Q: The target is bacterial 3-dehydroquinate dehydratase: MMAAANPRGDDDRMSILLLLNGPNLGILGEREPETYGTDTLADIEEAVADEVGPAGWEVRSVQHDGEGELIGAVHRSRHDTVGAIVNPGALMIAGWGLRDALAAYPRPWIEVHLSNVWARERFRHESVIAPLASGVLVGLGAYGYVLAARALVHRGAGDA

The starting minibinder is: LDKEKAFELNKKLAQLENVEGVALLEDDDGAFEFYVLYFDEDGELKELYLYFYEDEDGEVKVEEEIEEVEFR

Predicted starting complex, target first:
């Protein structure tokens, strides 16, 4: 419950959830709808915001095609977010820099993929960040982000 | 069930022919929850919920629930 409490006495009335999307996720809804569906990143951001809004959480959404920018976003979010949802895109394969950034991130976070990466090419069957995550969701499209958000609120909200 | 075995089960479930997607979630107590979206024999979309936990003797237990999906 008091995970949002800071021993330095900050005001934590609003909790922030980091939504981090890796390479090529900026054009969701424009290509390969058979694989990724028709939801845009904005549609996903709205769905996540709607899910976490009743708990008083806000969403900080970051998408970059560059691993370095994603690393920076994780670092900048270490002290003012309550958790994260991470779709690493292709960085699941070899994004060791992002993996190390997430290892230093002190809050729970969940890995999400729009497509069922475990049922695609064999080279997608290992995620360098999955061992550090508090969950891994595949093949649920945009709903995977909603489920991840729900799980994080449940962990952060305490009891019912 | 440890995290490594949970990840392997996540992959195995996701690779079944009738499975669309799988969520694996770990709670604060180290229990694991699975959500599996799949098509049954009649082609109806179903949700399977699995919850794995250890009892006081360290024995792994599972609770399960199957529901029909309602589109919104």
């Amino acid at each position: 419950m008091m995970a949002a409490a800071n021993p330095r006495g900050d005001d934590d009335r609003m909790s922030i959830l980091l939504l981090l999307n890796g390479p090529n996720l900026g054009i969701l809804g424009e290509r390969e709808p058979e694989t990724y569906g028709t939801d845009t990143l904005a549609d996903i951001e709205e769905a996540v915001a709607d899910e976490v809004g009743p708990a008083g959480w806000e969403v900080r959404s970051v998408q970059h095609d560059g691993e370095g920018e994603l690393i920076g976003a994780v670092h900048r979010s270490r002290h003012d977010t309550v958790g994260a949802i991470v779709n690493p895109g292709a960085l699941m394969i070899a994004g060791w820099g992002l993996r190390d950034a997430l290892a230093a991130y002190p809050r729970p976070w969940i890995e999400v993929h729009l497509s069922n990466v475990w049922a695609r090419e064999r080279f997608r069957h290992e995620s360098v960040i999955a061992p550090l995550a508090s969950g891994v969701l595949v093949g649920l499209g945009a709903y995977g982000y909603v489920l991840a958000a729900r799980a994080l609120v449940h962990r952060g909200a305490g009891d019912a | 069930l440890d995290k490594e075995k949970a990840f392997e089960l996540n992959k195995k479930l996701a690779q079944l022919e009738n499975v669309e997607g799988v969520a694996l979630l770990e709670d604060d107590d180290g229990a694991f929850e699975f959500y599996v979206l799949y098509f049954d024999e009649d082609g109806e979309l179903k949700e399977l919920y699995l919850y794995f936990y250890e009892d006081e003797d360290g024995e792994v237990k599972v609770e399960e629930e199957i529901e029909e999906v309602e589109f919104r």

A: All structures and binding effects here are computed predictions, with no experimental measurement behind them.

Q: What does the binder mutation V22F do?

A: It comes out far behind in the prediction. V22, in the binder's first strand, pairs its backbone with target V138, whereas phenylalanine leaves no reliable bound model. The ring may be too bulky to let the strands meet.

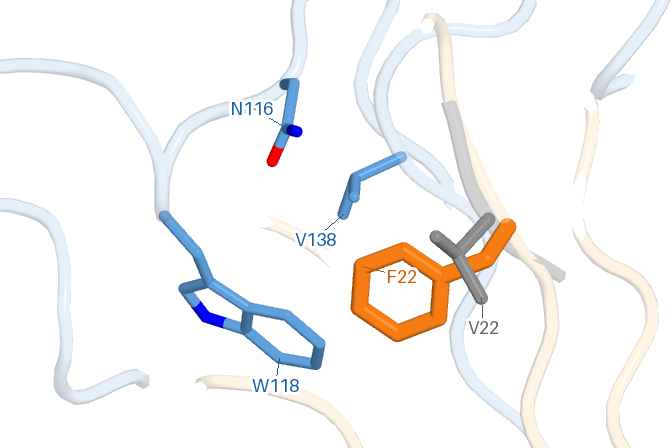
V22F near target N116, W118 and V138, with the old side chain gray, the new one orange and target residues blue. The close-ups each come from a single predicted structure, whose polar contacts are dashed; a bond that most other predictions lack is treated as absent in the text.

Q: What about N10L, in the binder's first helix?

A: The predicted effect is negative. Asparagine only grazes target W118 and V136, while leucine rests against W118, as binder V22 now does too. These added contacts do not explain the setback.

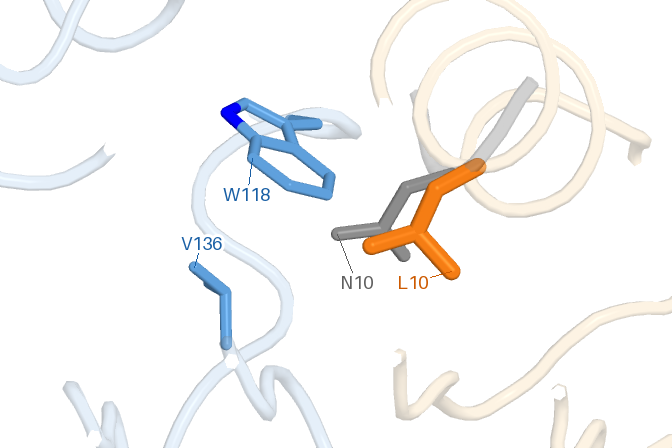
N10L beside target W118 and V136.

Q: And V19A, in a binder loop?

A: It underperforms in silico. Either residue just brushes target N116, but binder E20 loses its backbone hydrogen bond to N116, and binder Q15 and Y35 lose packing against target W118 and L140, respectively. Valine may help position the surrounding structure.

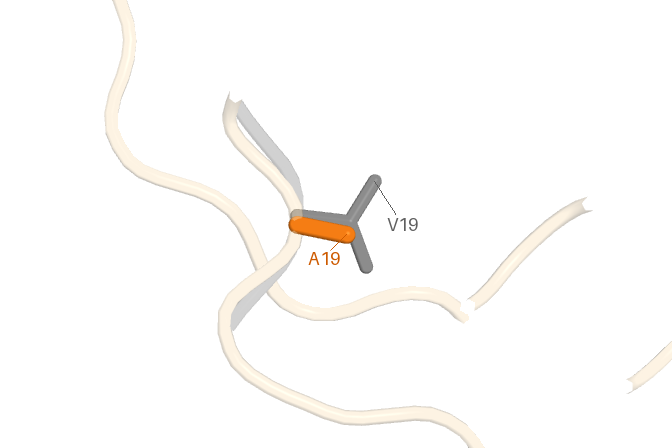
V19A, with no target residue near enough to draw.

Q: How does F7L, in the first helix, fare?

A: Predicted affinity is higher, and F7L enters the working design. Leucine keeps phenylalanine's nonpolar contacts with target A130 and P131 but gives up V136, whose backbone now hydrogen-bonds to binder N10. The smaller side chain may let the helix settle differently.

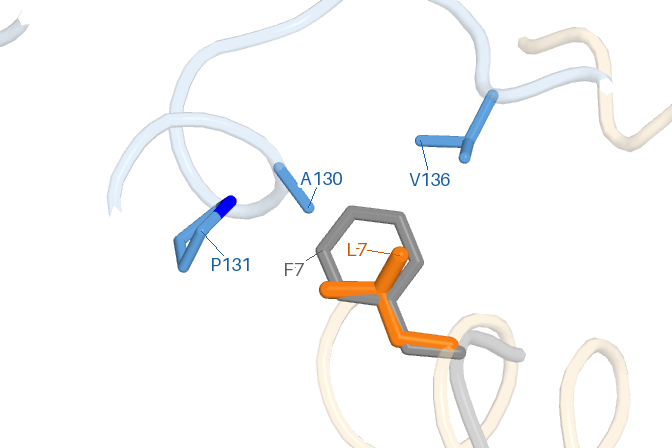
F7L with target A130, P131 and V136.

Q: What happens with N10D, A14S, E20R and V22G together?

A: The set is computed to be unfavorable. Binder D10 bonds to target W118 instead of the V136 backbone, and R20 to the backbone of target G139 and L140 instead of N116. S14 and G22 preserve the earlier contacts. Binder F71 reaches target Y143, while binder Y35 leaves L140 and L147. Glycine could loosen the strand, but no mutation can be singled out.

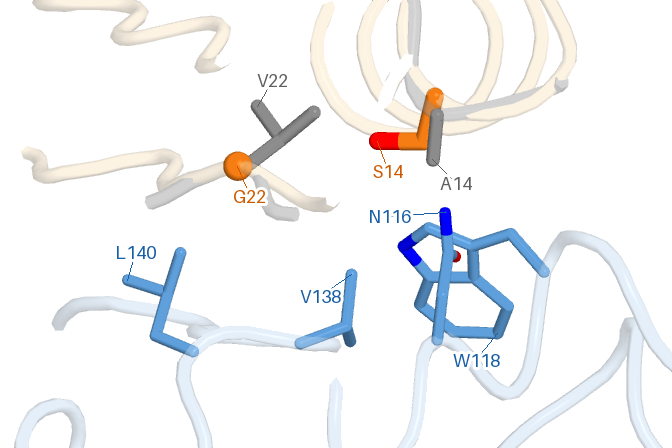
A14S and V22G near target N116, W118, V138 and L140.

Q: What of L25I, in the first strand?

A: Predicted affinity is about the same, so L25 stays. Isoleucine still meets target A151 but loses I110. Binder L7 also slips off target P131, and binder Y35 off L140, apparently at little cost.

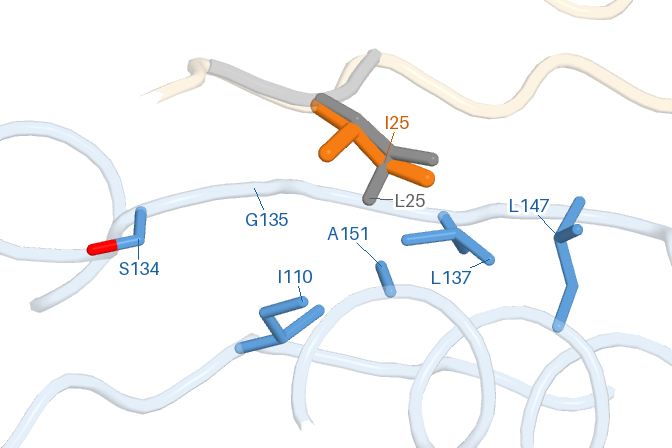
L25I among target residues including I110, L137 and A151.

Q: Suppose L25I is combined with K11R, E26P and Y35R?

A: That comes out behind in the prediction. Binder R11 stays against target W118 but lacks lysine's salt bridge to E126 and hydrogen bond to the H125 backbone. Proline, which has no backbone NH, touches target S134 but loses the bonds to S134 and R155. R35 retains target L147, loses L140 and brings positive charge near target R150. I25 makes only glancing contact, and binder D28 loses its salt bridge to R155. Any of these could contribute.

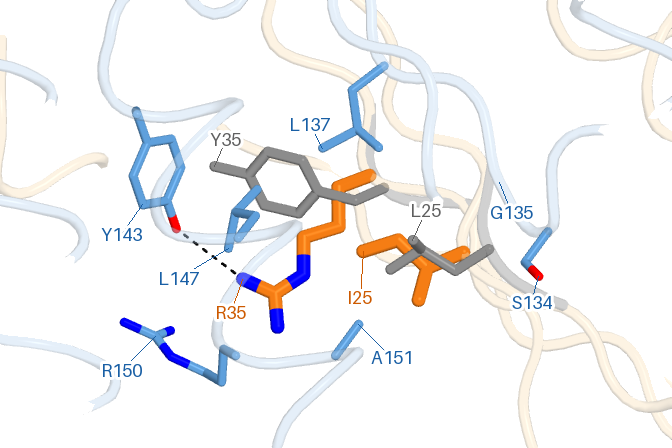
Y35R and L25I with target residues including L137, L147, R150 and A151.

Q: How about L24A, E33T, F39Y and E54K?

A: The predicted effect is neutral, and none is kept. Binder position 24 pairs with target V136 through its backbone, which alanine does as well. The other positions, in the second and third strands, have no lasting contact with the target before or after.

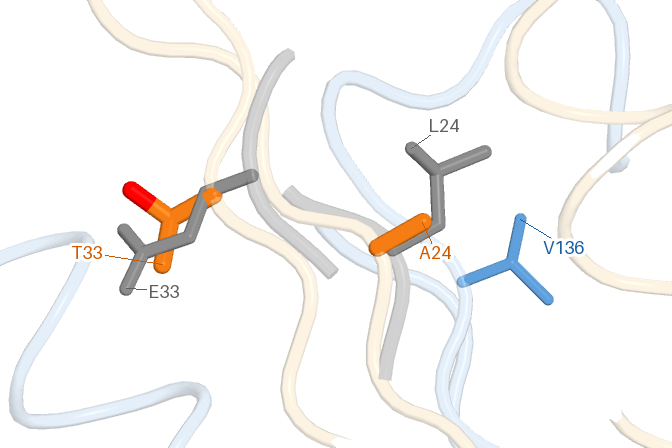
L24A and E33T, with target V136.

Q: What follows from A14T, Q15M, A23V and D28F?

A: Predicted affinity is much lower, and no dependable complex emerges. In the working design, A14 and A23 lie against target W118 and L137, respectively, Q15 bonds to the W118 backbone, and D28 pairs with target R155. Branched side chains may crowd the alanine sites, though this round cannot separate that from the loss of polar groups.

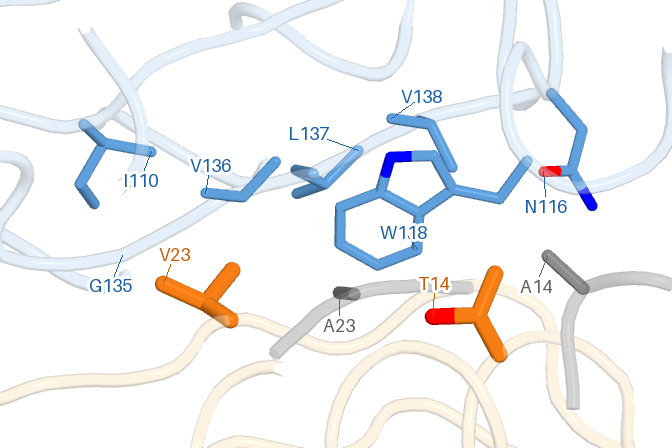
A23V and A14T near target residues including N116, W118 and L137.

Q: And from L7A, K11R, A23Q and D28E?

A: They underperform badly in silico, leaving the binder's placement uncertain. Alanine offers target A130 and P131 less surface, and glutamine puts a longer, polar group beside target L137. R11 and E28 keep their charges but could shift the salt bridges to target E126 and R155. The individual effects are unresolved.

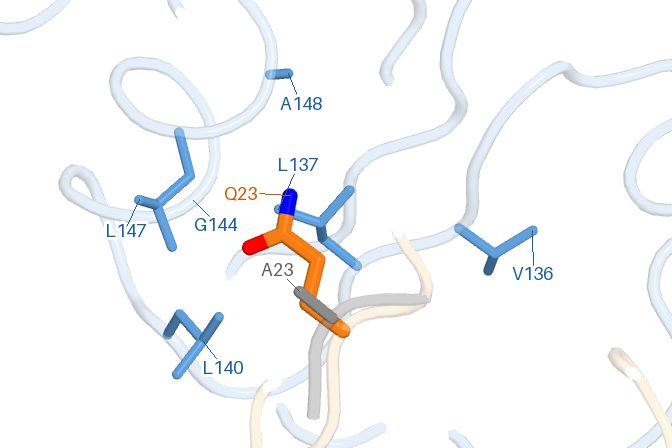
A23Q laid onto the earlier design's pose, near target residues including L137, L140 and L147.

Q: What does a round with N10G, K11F, E20N and E26Y give?

A: The predicted effect is strongly negative. Binder G10 loses the bond to target V136. F11 lies against target W118 and H125 but cannot make lysine's polar links. N20 trades target N116 for the G139 backbone, while Y26 keeps its backbone bonds and adds packing against target S134 and G135. Lost polar contacts or a helix weakened by glycine may outweigh the new packing.

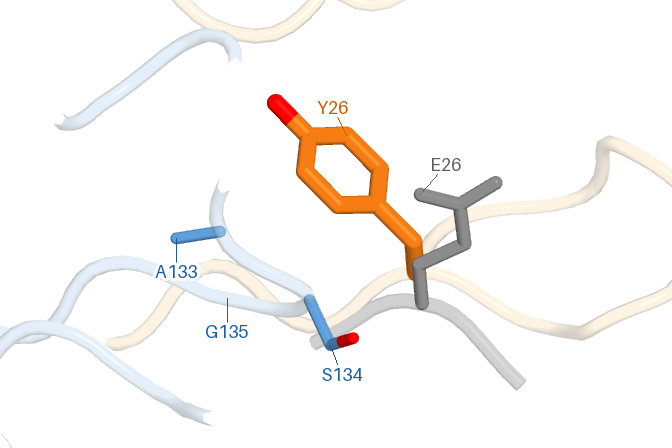
E26Y beside target A133, S134 and G135.

Q: What about L7K alone?

A: It is computed to be highly unfavorable, with no trustworthy bound arrangement. Leucine covers target A130 and P131, and burying a charge against that nonpolar patch is probably costly.

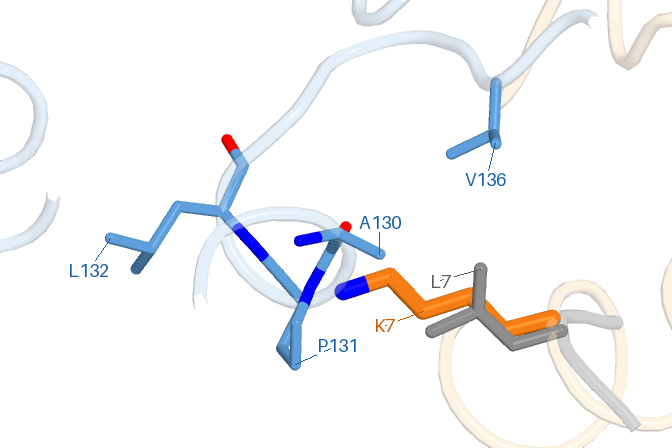
L7K laid onto the earlier design's pose, with target A130, P131, L132 and V136.

Q: And D28P, in a binder loop?

A: It comes out level in the prediction, so D28 remains. Proline leans against target R155 in place of the salt bridge, which suggests that this charge pair is dispensable.

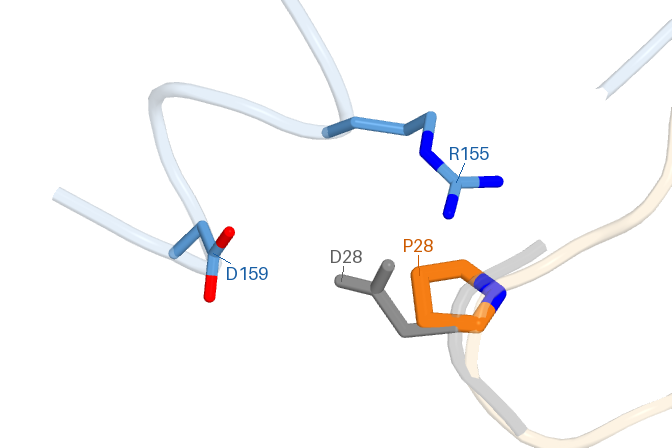
D28P near target R155 and D159.

Q: How does N10Y do?

A: Predicted affinity is lower. Tyrosine hydrogen-bonds to target W118 and spreads over W118, V136 and V138. However, the bond to the V136 backbone disappears, as does binder Q15's bond to the W118 backbone. The extra surface may not repay those losses.

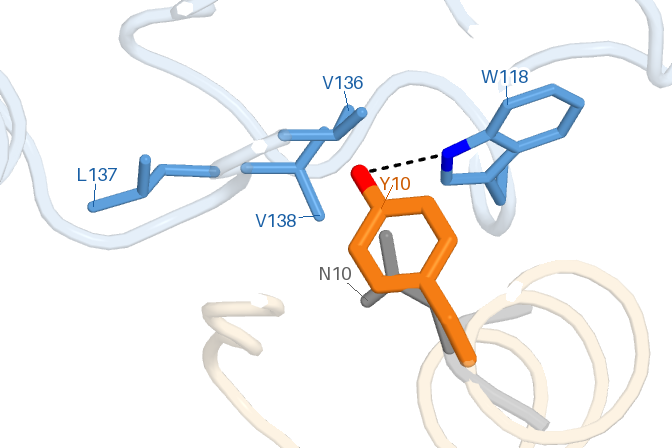
N10Y with target W118, V136, L137 and V138.

Q: What of K3F, K11F, A14T and A23M?

A: They fall far behind in the prediction, with no convincing docked structure. The phenylalanines remove the amines that bond to the target backbone at P131, A133 and H125 and pair with E126. Threonine and methionine add bulk against target W118 and L137. Either kind of change could be responsible.

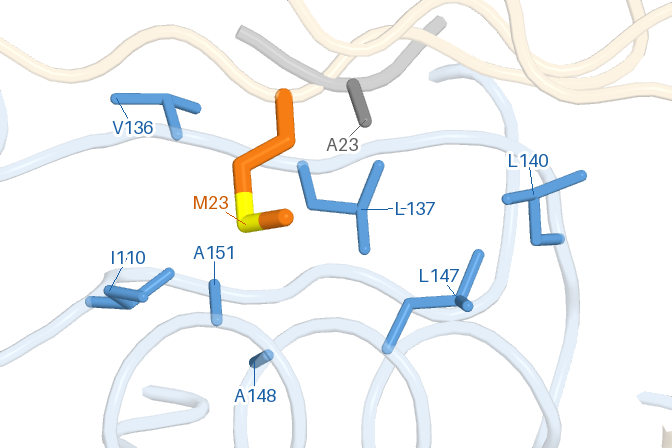
A23M among target residues including I110, L137 and L147.

Q: And A6M, in the first helix?

A: Predicted binding is essentially unchanged, and A6 stays. Neither side chain engages the target consistently, so the extra length seems to have little to act on.

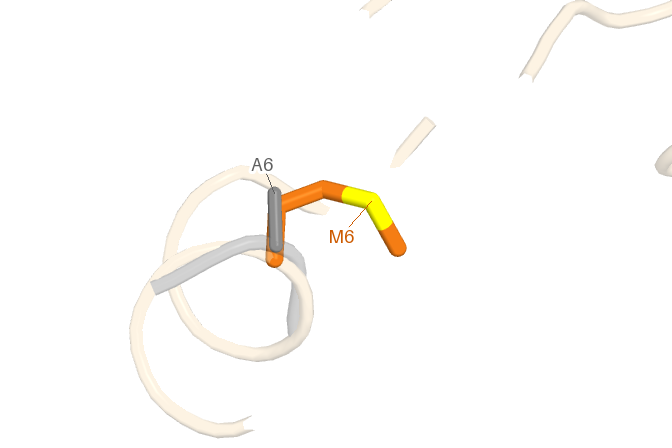
A6M, with no target residue within drawing range.

Q: What happens with N10Q, E17D, D40N and F71W?

A: This set outperforms the working design in silico and is kept. Binder Q10 holds the bond to the target V136 backbone, adds one to W118 and nestles against both residues. W71, in a loop, meets target Y143, where phenylalanine had no stable contact. Positions 17 and 40 remain off the interface, and binder L7 loses target P131. Q10 and W71 are plausible contributors, but neither is tested alone.

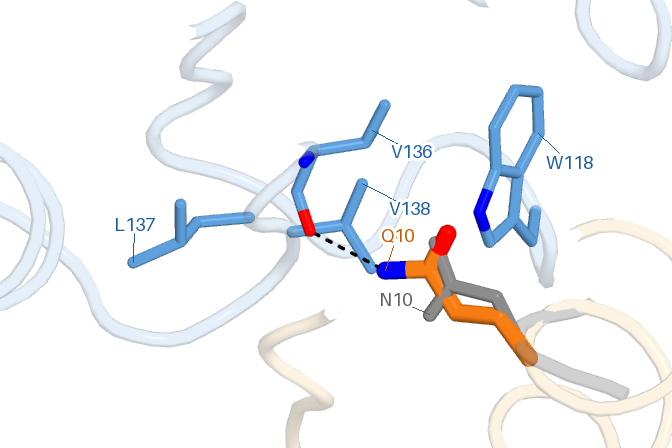
N10Q with target W118, V136, L137 and V138.

Q: Which design is best overall?

A: The one carrying F7L, N10Q, E17D, D40N and F71W, with a confidently modelled interface and higher predicted affinity than the start: LDKEKALELQKKLAQLDNVEGVALLEDDDGAFEFYVLYFNEDGELKELYLYFYEDEDGEVKVEEEIEEVEWR

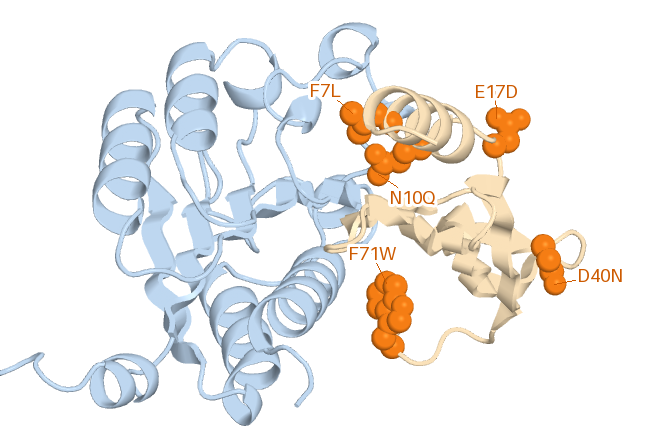
The final complex, with the target pale blue, the binder pale orange and side chains that differ from the start as orange spheres.

Q: What does this target want from a binder?

A: The predictions favor a binder strand whose positions 22, 24 and 26 pair with the backbone of target V138, V136 and S134, alongside a helix that meets target W118. On that helix they favor leucine at 7, an amide at 10 that reaches the V136 backbone, and lysine at 11 for target H125 and E126. Binder L25, Y35, L37 and W71 supply nonpolar cover for target A151, L147, L140 and Y143.

They disfavor phenylalanine at binder position 22, lysine at 7, leucine or tyrosine at 10, and alanine at 19. Keeping small residues at 14 and 23, retaining K11 and avoiding proline at 26 also look prudent, though that evidence comes only from combined mutations. Added bulk alone is no guide to predicted affinity, especially when it displaces a hydrogen bond to the target's backbone.